Interviewer: Which surface does this nanobody cover on its target, a putative transcriptional regulator from Fervidobacterium?

The target sequence is: MRRKCACQHRGEGHHGPHICEQIGFSVGDYLTAVILKELSKKPMHGYELYDKISQAEYYPFKHDQSVIYSLLRKLNAHGLVSYSLQEGNGGLRKVYEITEEGLKYLEQLVEYISRLKQAFDLFLNA

The starting nanobody sequence is: QVQLVESGGGLVQAGGSLRLSCAASGRTDGTLFTGWFRQAPGKEREFVAAISKGGALTYYADSVKGRFTISRDNAKNTVYLQMNSLKPEDTAVYYCAALRYIYLGSPSEYVQYWGQGTQVTVSS

Predicted starting complex, target first:
């Protein structure tokens, strides 16, 4: 999966790879980790997941539902989540679950988050 | 088929420590976590702790946070539960479990394999 650059770019070009690789971890990467972490607890449909993330103390940011669904679509395309169709009110709805590859990716993100925490602590005390 | 073998149970005085081990063998396809549950006499099994396959994620029941630590050694396919500051309330049979998810409400829905259990008794 191609990492999203933390820079505010509209997608036609990249900064040199070292700038994006130097930052290494976007807000979108953090939201990806949050999605995968919640799905590692149980399968959920997209609205339930959105509600869980909106209430999570470790994700104090607001996002539109469309951001959550866009990320779920990308994660599914890369095999990091899957879904099944289940009957709900008003028809079929997608219930998402984490895959084994999704868990491996989440574990990599958690390790990187841990290193960033150390870097942030040093930065704030520098 | 996964086989889970617990060890390290026993009798310990309140305030003491004990380390449980869970050795896993066999295929682990579809298991994403290994964890510990416990069952006191006359009570339902309850979740204690779990660790992800790669070891980077851990989860604890509120009743054991700060006292118990789950860890793993993937070279030995073994998961450990370090239990410190033990209380008589921790007395139970402790079961190792292989899990797909960490849903704490109904463990039978998410536990794929159970170990045989090991007794932990904490005396006052």
């Amino acid at each position: 999966m191609r990492r999203k650059c933390a820079c505010q770019h509209r997608g036609e070009g990249h900064h040199g790879p070292h700038i994006c690789e130097q930052i290494g971890f976007s807000v979108g990467d953090y939201l990806t980790a949050v999605i995968l972490k919640e799905l590692s607890k149980k399968p959920m449909h997209g609205y339930e997941l959105y509600d869980k993330i909106s209430q999570a103390e470790y994700y104090p940011f607001k996002h539109d539902q469309s951001v959550i669904y866009s990320l779920l679509r990308k994660l599914n395309a890369h095999g990091l989540v899957s879904y099944s169709l289940q009957e709900g009110n008003g028809g079929l709805r997608k219930v998402y679950e984490i895959t084994e590859e999704g868990l491996k990716y989440l574990e990599q993100l958690v390790e990187y988050i841990s290193r960033l925490k150390q870097a942030f602590d040093l930065f704030l005390n520098a | 088929q996964v086989q889970l073998v617990e060890s390290g149970g026993g009798l310990v005085q309140a305030g003491g420590s004990l380390r449980l081990s869970c050795a896993a063998s066999g295929r682990t396809d579809g298991t994403l976590f290994t964890g510990w549950f416990r069952q006191a006499p006359g009570k339902e099994r309850e979740f204690v702790a779990a660790i992800s396959k790669g070891g980077a994620l851990t989860y604890y029941a509120d009743s054991v946070k700060g006292r118990f630590t789950i860890s793993r050694d993937n070279a030995k396919n073994t998961v450990y539960l370090q239990m410190n500051s033990l209380k008589p309330e921790d007395t139970a049979v402790y079961y190792c479990a292989a899990l797909r998810y960490i849903y704490l409400g109904s463990p039978s829905e998410y536990v794929q394999y159970w170990g045989q259990g090991t007794q932990v008794t904490v005396s006052s």

Designer: It spans two helices, a loop and a short stretch of strand, where lysines and glutamates flank hydrophobic side chains. Numbering runs sequentially along each chain, without an antibody scheme. All structures and binding changes here come from prediction, not measurement.

Interviewer: Each step modifies the running best, initially the starting nanobody. What does p.Phe33Thr+p.Lys53Arg+p.Leu57Val do?

Designer: It ranks far worse. Originally, Phe33 in CDR1 rests against target Ser40, while in CDR2 Lys53 forms a salt bridge with target Glu100 and Leu57 meets target Leu106 and Val110. The variant cannot be placed reliably, and no single replacement can be blamed.

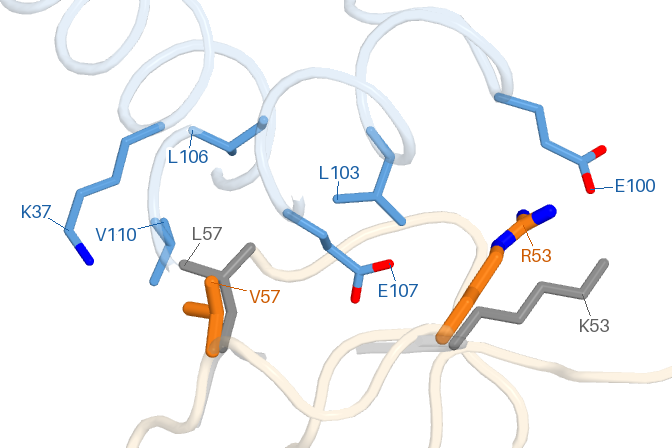
Replacements p.Lys53Arg+p.Leu57Val, overlaid on the earlier pose near target Glu100, Leu106 and Val110, with old side chains gray, new ones orange and target residues blue. The close-ups each come from a single predicted structure, whose polar contacts are dashed; the text counts only contacts that most of the models share.

Interviewer: And p.Thr31Ile, in CDR1?

Designer: Predicted affinity is essentially unchanged. Neither side chain makes lasting contact with the target, and the starting design stays.

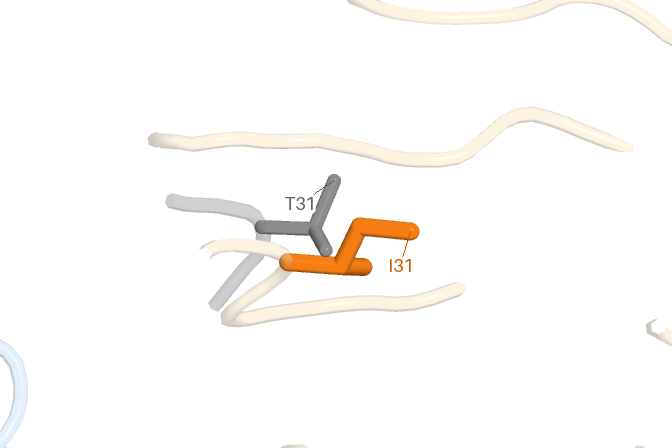
Replacement p.Thr31Ile, with no target residue close enough to draw.

Interviewer: What about p.Arg100Lys, in CDR3?

Designer: It ranks worse. Arginine forms a salt bridge with target Glu97 and a hydrogen bond to the backbone of target Ile98, whereas lysine only grazes Glu97. Charge alone seems insufficient without arginine's reach and branched tip.

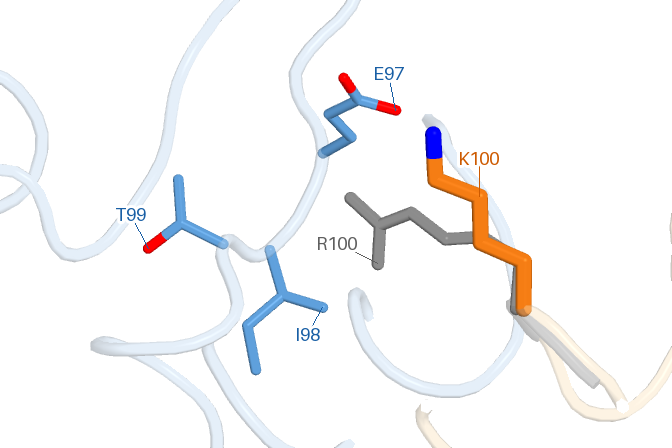
Replacement p.Arg100Lys beside target Glu97 and Ile98.

Interviewer: How does p.Ser52Val fare?

Designer: It brings a large predicted loss. This CDR2 serine touches target Leu103 and hydrogen-bonds to target Glu107. The variant's position is uncertain, plausibly because valine adds bulk and has no hydroxyl to offer.

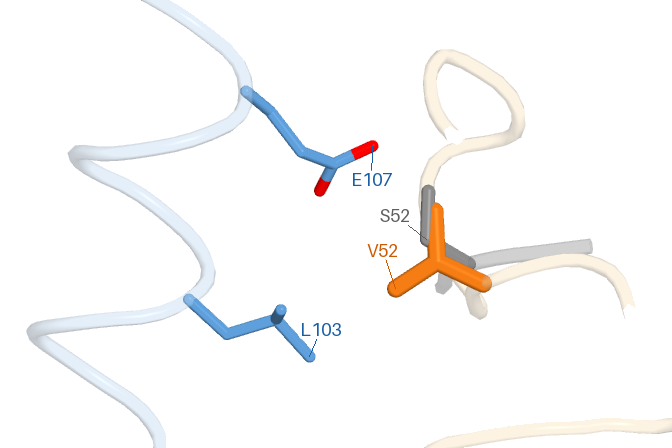
Replacement p.Ser52Val beside target Leu103 and Glu107.

Interviewer: And p.Phe33Val?

Designer: The modelled interaction gets much weaker. The ring that lies against target Ser40 is gone, and no dependable pose emerges. Valine may be too short to fill that space.

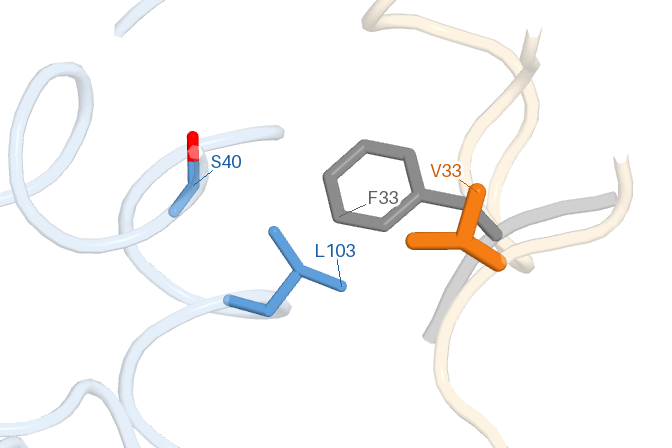
Replacement p.Phe33Val near target Ser40 and Leu103.

Interviewer: What happens with p.Tyr101Trp, in CDR3?

Designer: Predicted affinity decreases. Both rings lie against target Lys41, Lys42, Pro43 and Glu97, but only tyrosine hydrogen-bonds to Glu97, which suggests its hydroxyl matters.

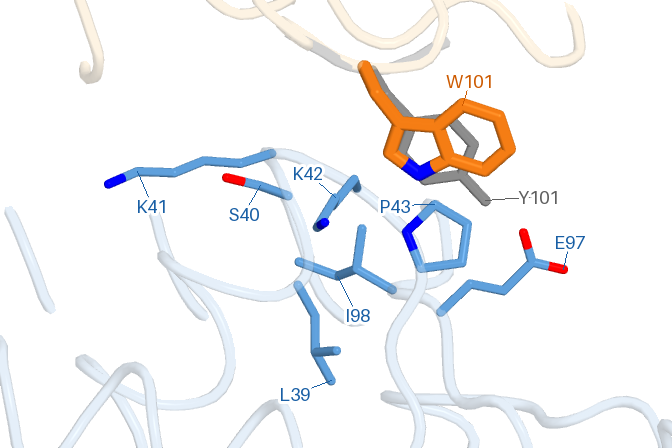
Replacement p.Tyr101Trp among target Lys41, Lys42, Pro43 and Glu97.

Interviewer: What of p.Leu32Val+p.Phe33Gly+p.Tyr110Phe?

Designer: That ranks far worse. Beforehand, Leu32 in CDR1 touches target Glu100 and Leu103, Phe33 meets target Ser40, and Tyr110 in CDR3 meets target Pro43. No reliable arrangement remains. Lost CDR1 bulk could be responsible, though the effects are inseparable.

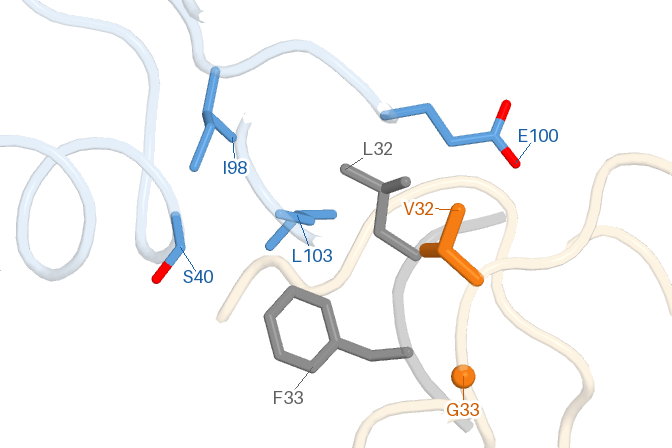
Replacements p.Leu32Val+p.Phe33Gly near target Ser40, Glu100 and Leu103.

Interviewer: And p.Tyr101Val?

Designer: It is predicted to diminish binding sharply. Of tyrosine's target partners, valine keeps only Lys42, and binder Arg100 also loses its bond to target Ile98. Tryptophan's milder loss suggests a broad ring is valuable here, even without the hydroxyl.

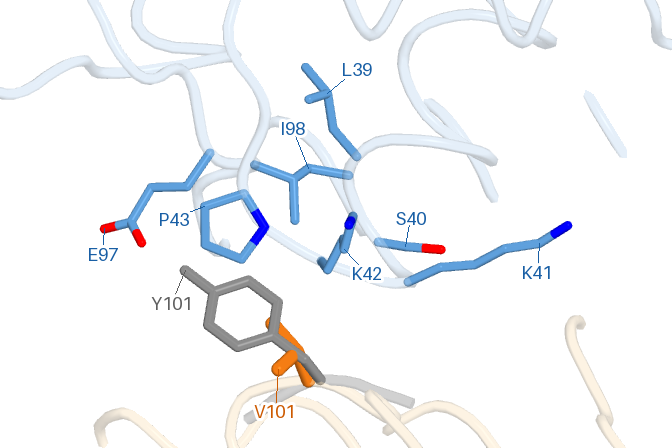
Replacement p.Tyr101Val near target Lys41, Lys42, Pro43 and Glu97.

Interviewer: How about p.Phe33His+p.Lys53Ser+p.Tyr101Trp?

Designer: The predicted loss is large. These replacements alter the partners of target Ser40, Glu100 and the loop around Pro43, leaving the complex poorly defined. Tryptophan alone costs less, so the other two probably contribute.

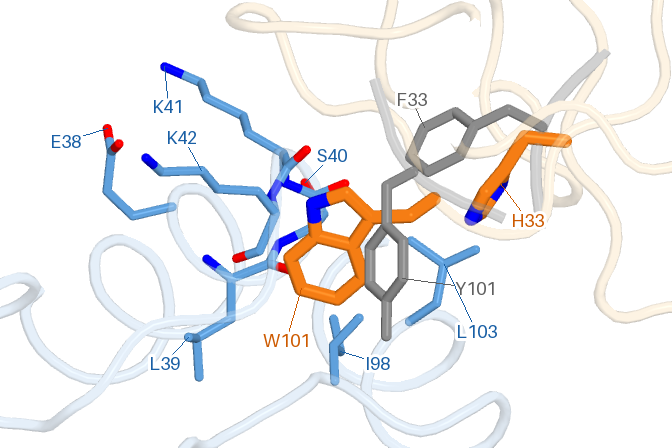
Replacements p.Phe33His+p.Tyr101Trp, overlaid on the earlier pose near target Ser40, Lys41 and Lys42.

Interviewer: What comes of p.Leu32His+p.Gly55Phe+p.Arg100Gln?

Designer: A much weaker modelled interaction. In the running best, Leu32 meets target Glu100 and Leu103, the backbone of Gly55 in CDR2 bonds to target Glu107, and Arg100 pairs with target Glu97. With no trustworthy pose, added polarity, added bulk and lost charge are all possible causes.

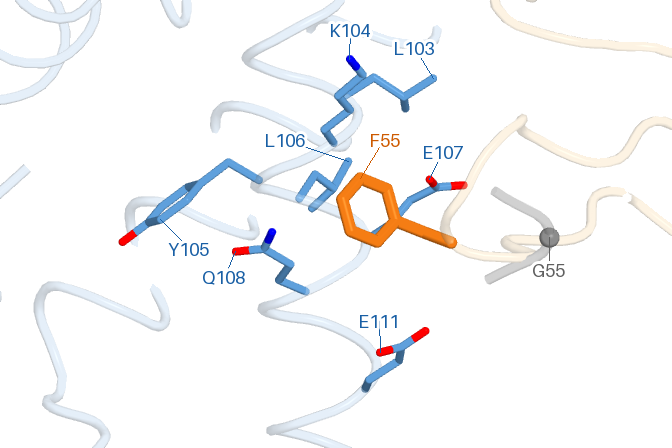
Replacement p.Gly55Phe, overlaid on the earlier pose near target Glu107 and Glu111.

Interviewer: And p.Leu57Arg?

Designer: Predicted affinity decreases steeply. Leucine sits on the hydrophobic patch of target Leu106 and Val110, where a charged side chain is presumably unwelcome. Where this variant would sit is unresolved.

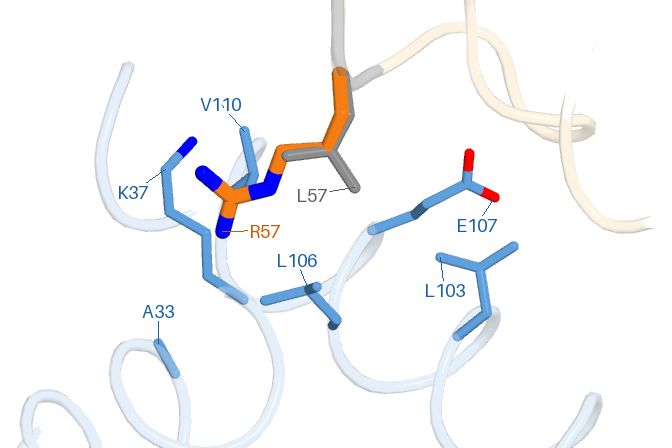
Replacement p.Leu57Arg, overlaid on the earlier pose near target Lys37, Leu106 and Val110.

Interviewer: What does p.Lys53Leu+p.Ala56Gly+p.Ser106Asn do?

Designer: It ranks far worse. Leu53 cannot keep the salt bridge to target Glu100, and Gly56 only brushes target Glu107, which alanine rested against. Binder position 106, in CDR3, has no persistent contact either way. Binder Leu57 gains contact with Glu107, but Gly55 loses its bond there and Ser52 leaves target Leu103, suggesting CDR2 loosens overall.

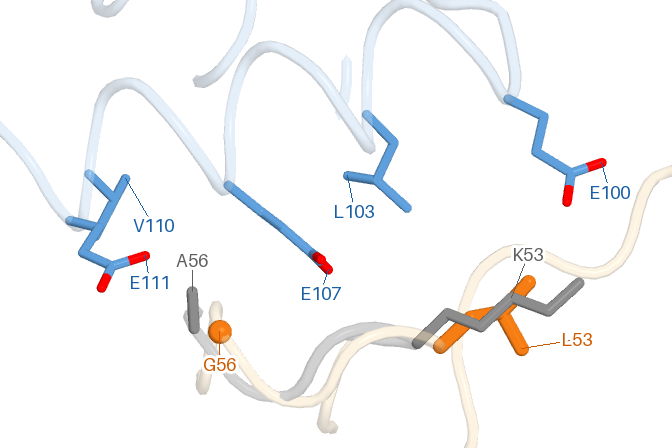
Replacements p.Lys53Leu+p.Ala56Gly near target Glu100, Glu107 and Val110.

Interviewer: And p.Tyr59Trp, in CDR2?

Designer: That is a predicted loss. Tyrosine hydrogen-bonds to target Ser40, which tryptophan scarcely reaches. A new contact between binder Leu57 and target Glu107 apparently fails to compensate.

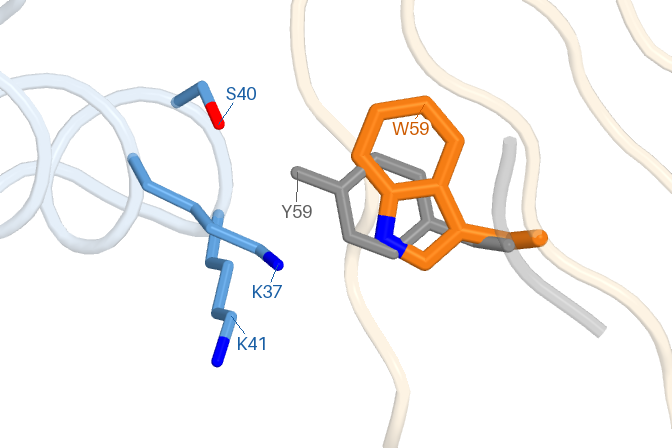
Replacement p.Tyr59Trp near target Lys37, Ser40 and Lys41.

Interviewer: How does p.Tyr103Asp fare, in CDR3?

Designer: It ranks far better and becomes the running best. Aspartate keeps the backbone hydrogen bond with target Lys41 but gives up the ring's contact with target Lys42. Binder Tyr110 now meets Lys42, and binder Tyr101 reaches target Ser40, although Tyr59 loses its bond there. A small acidic residue plausibly suits the neighbouring lysines, but no salt bridge appears.

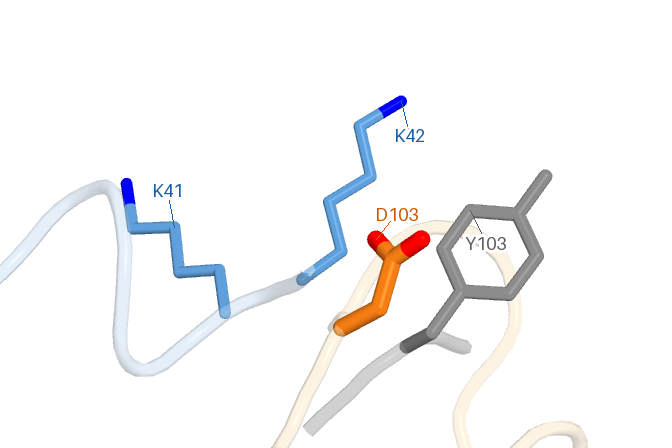
Replacement p.Tyr103Asp beside target Lys41 and Lys42.

Interviewer: What about p.Gly54Val, in CDR2?

Designer: The modelled interaction gets weaker, so glycine stays. Valine retains the backbone bond to target Glu107 and adds contact with it, while binder Ala56 reaches target Glu111. These contacts don't explain the loss; perhaps the loop needs glycine's flexibility.

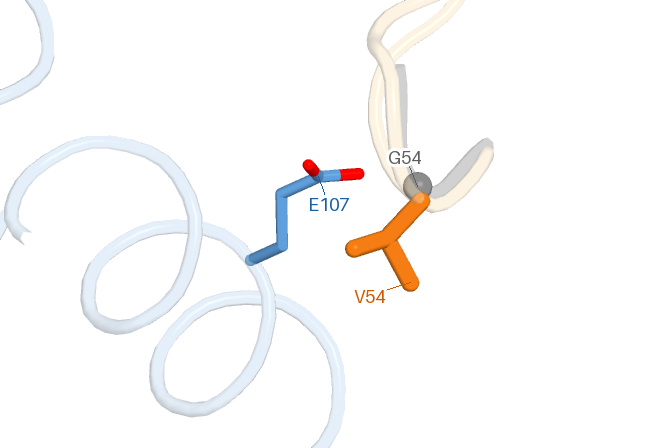
Replacement p.Gly54Val beside target Glu107.

Interviewer: And p.Thr31Ile+p.Ala56Val+p.Ile102Leu?

Designer: The combination is predicted to boost binding and becomes the running best. Val56 keeps alanine's interactions with target Glu107 and extends to target Val110 and Glu111. Ile31 skims target Glu100, and Leu102 in CDR3 preserves isoleucine's backbone bond with target Ser40.

Elsewhere, the backbone of binder Gly30 bonds to Glu100, though binder Asp29 brings a like charge close. Target Ile98 gains contact with binder Tyr101 but loses its bond to Arg100. Valine's wider coverage may help, but no step isolates it.

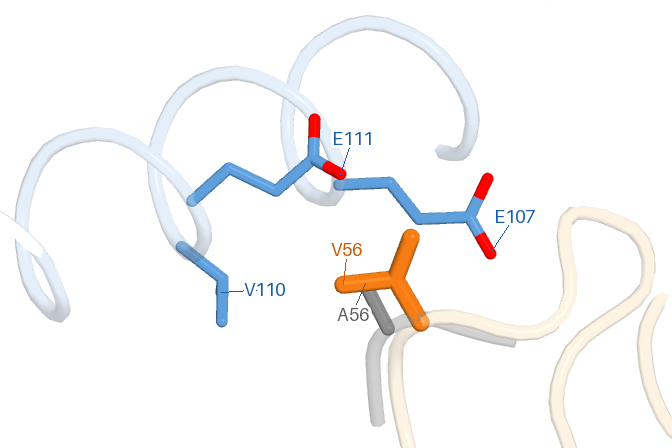
Replacement p.Ala56Val beside target Glu107, Val110 and Glu111.

Interviewer: What happens with p.Asp103Trp?

Designer: Predicted affinity decreases greatly, so aspartate stays. It now nestles against target Lys41, which tryptophan hardly contacts. Binder Arg100 regains its bond to target Ile98 and Asp29 moves away from target Glu100, but Gly30 and Gly55 lose their backbone bonds to target Glu100 and Glu107. As with tyrosine, a bulky neutral ring seems less suitable here.

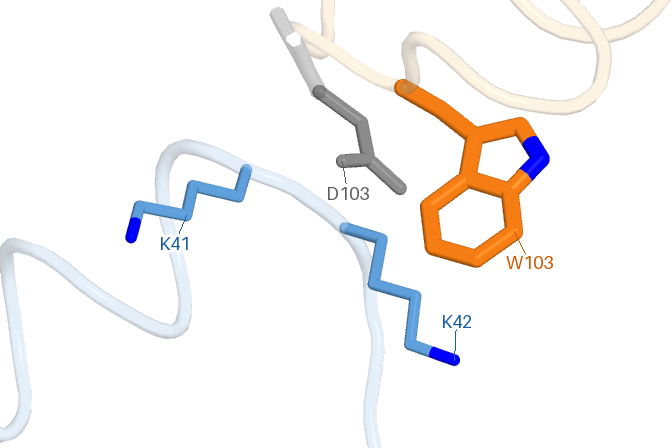
Replacement p.Asp103Trp beside target Lys41 and Lys42.

Interviewer: Which design is best overall?

Designer: The one carrying p.Thr31Ile+p.Ala56Val+p.Ile102Leu+p.Tyr103Asp. It ranks far better than the start, with a confidently predicted interface.

Its sequence is: QVQLVESGGGLVQAGGSLRLSCAASGRTDGILFTGWFRQAPGKEREFVAAISKGGVLTYYADSVKGRFTISRDNAKNTVYLQMNSLKPEDTAVYYCAALRYLDLGSPSEYVQYWGQGTQVTVSS

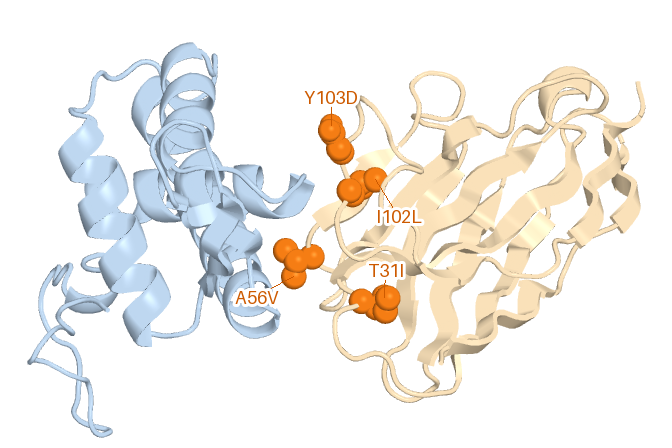
The final complex, with the target pale blue, the binder pale orange and side chains that differ from the start as orange spheres.

Interviewer: What does this target want from a binder?

Designer: In CDR3, the predictions favor Arg100 and Tyr101 against target Glu97, with the tyrosine ring spread over the adjoining loop, and a small acidic residue at binder position 103 beside the target's lysines.

In CDR2, they favor the small, polar Ser52 and flexible Gly54 at target Glu107, and hydrophobic Leu57 on target Leu106 and Val110. Phe33 in CDR1 supplies a ring at target Ser40. Support for binder Leu32, Lys53, Gly55 and Val56 is less direct, since they change only in combinations.

They disfavor shrinking the rings at binder positions 33 and 101, valine at 52 or 54, arginine at 57, and tryptophan at 59, 101 or 103. Even lysine for Arg100 carries a predicted cost, so shape appears to matter alongside charge.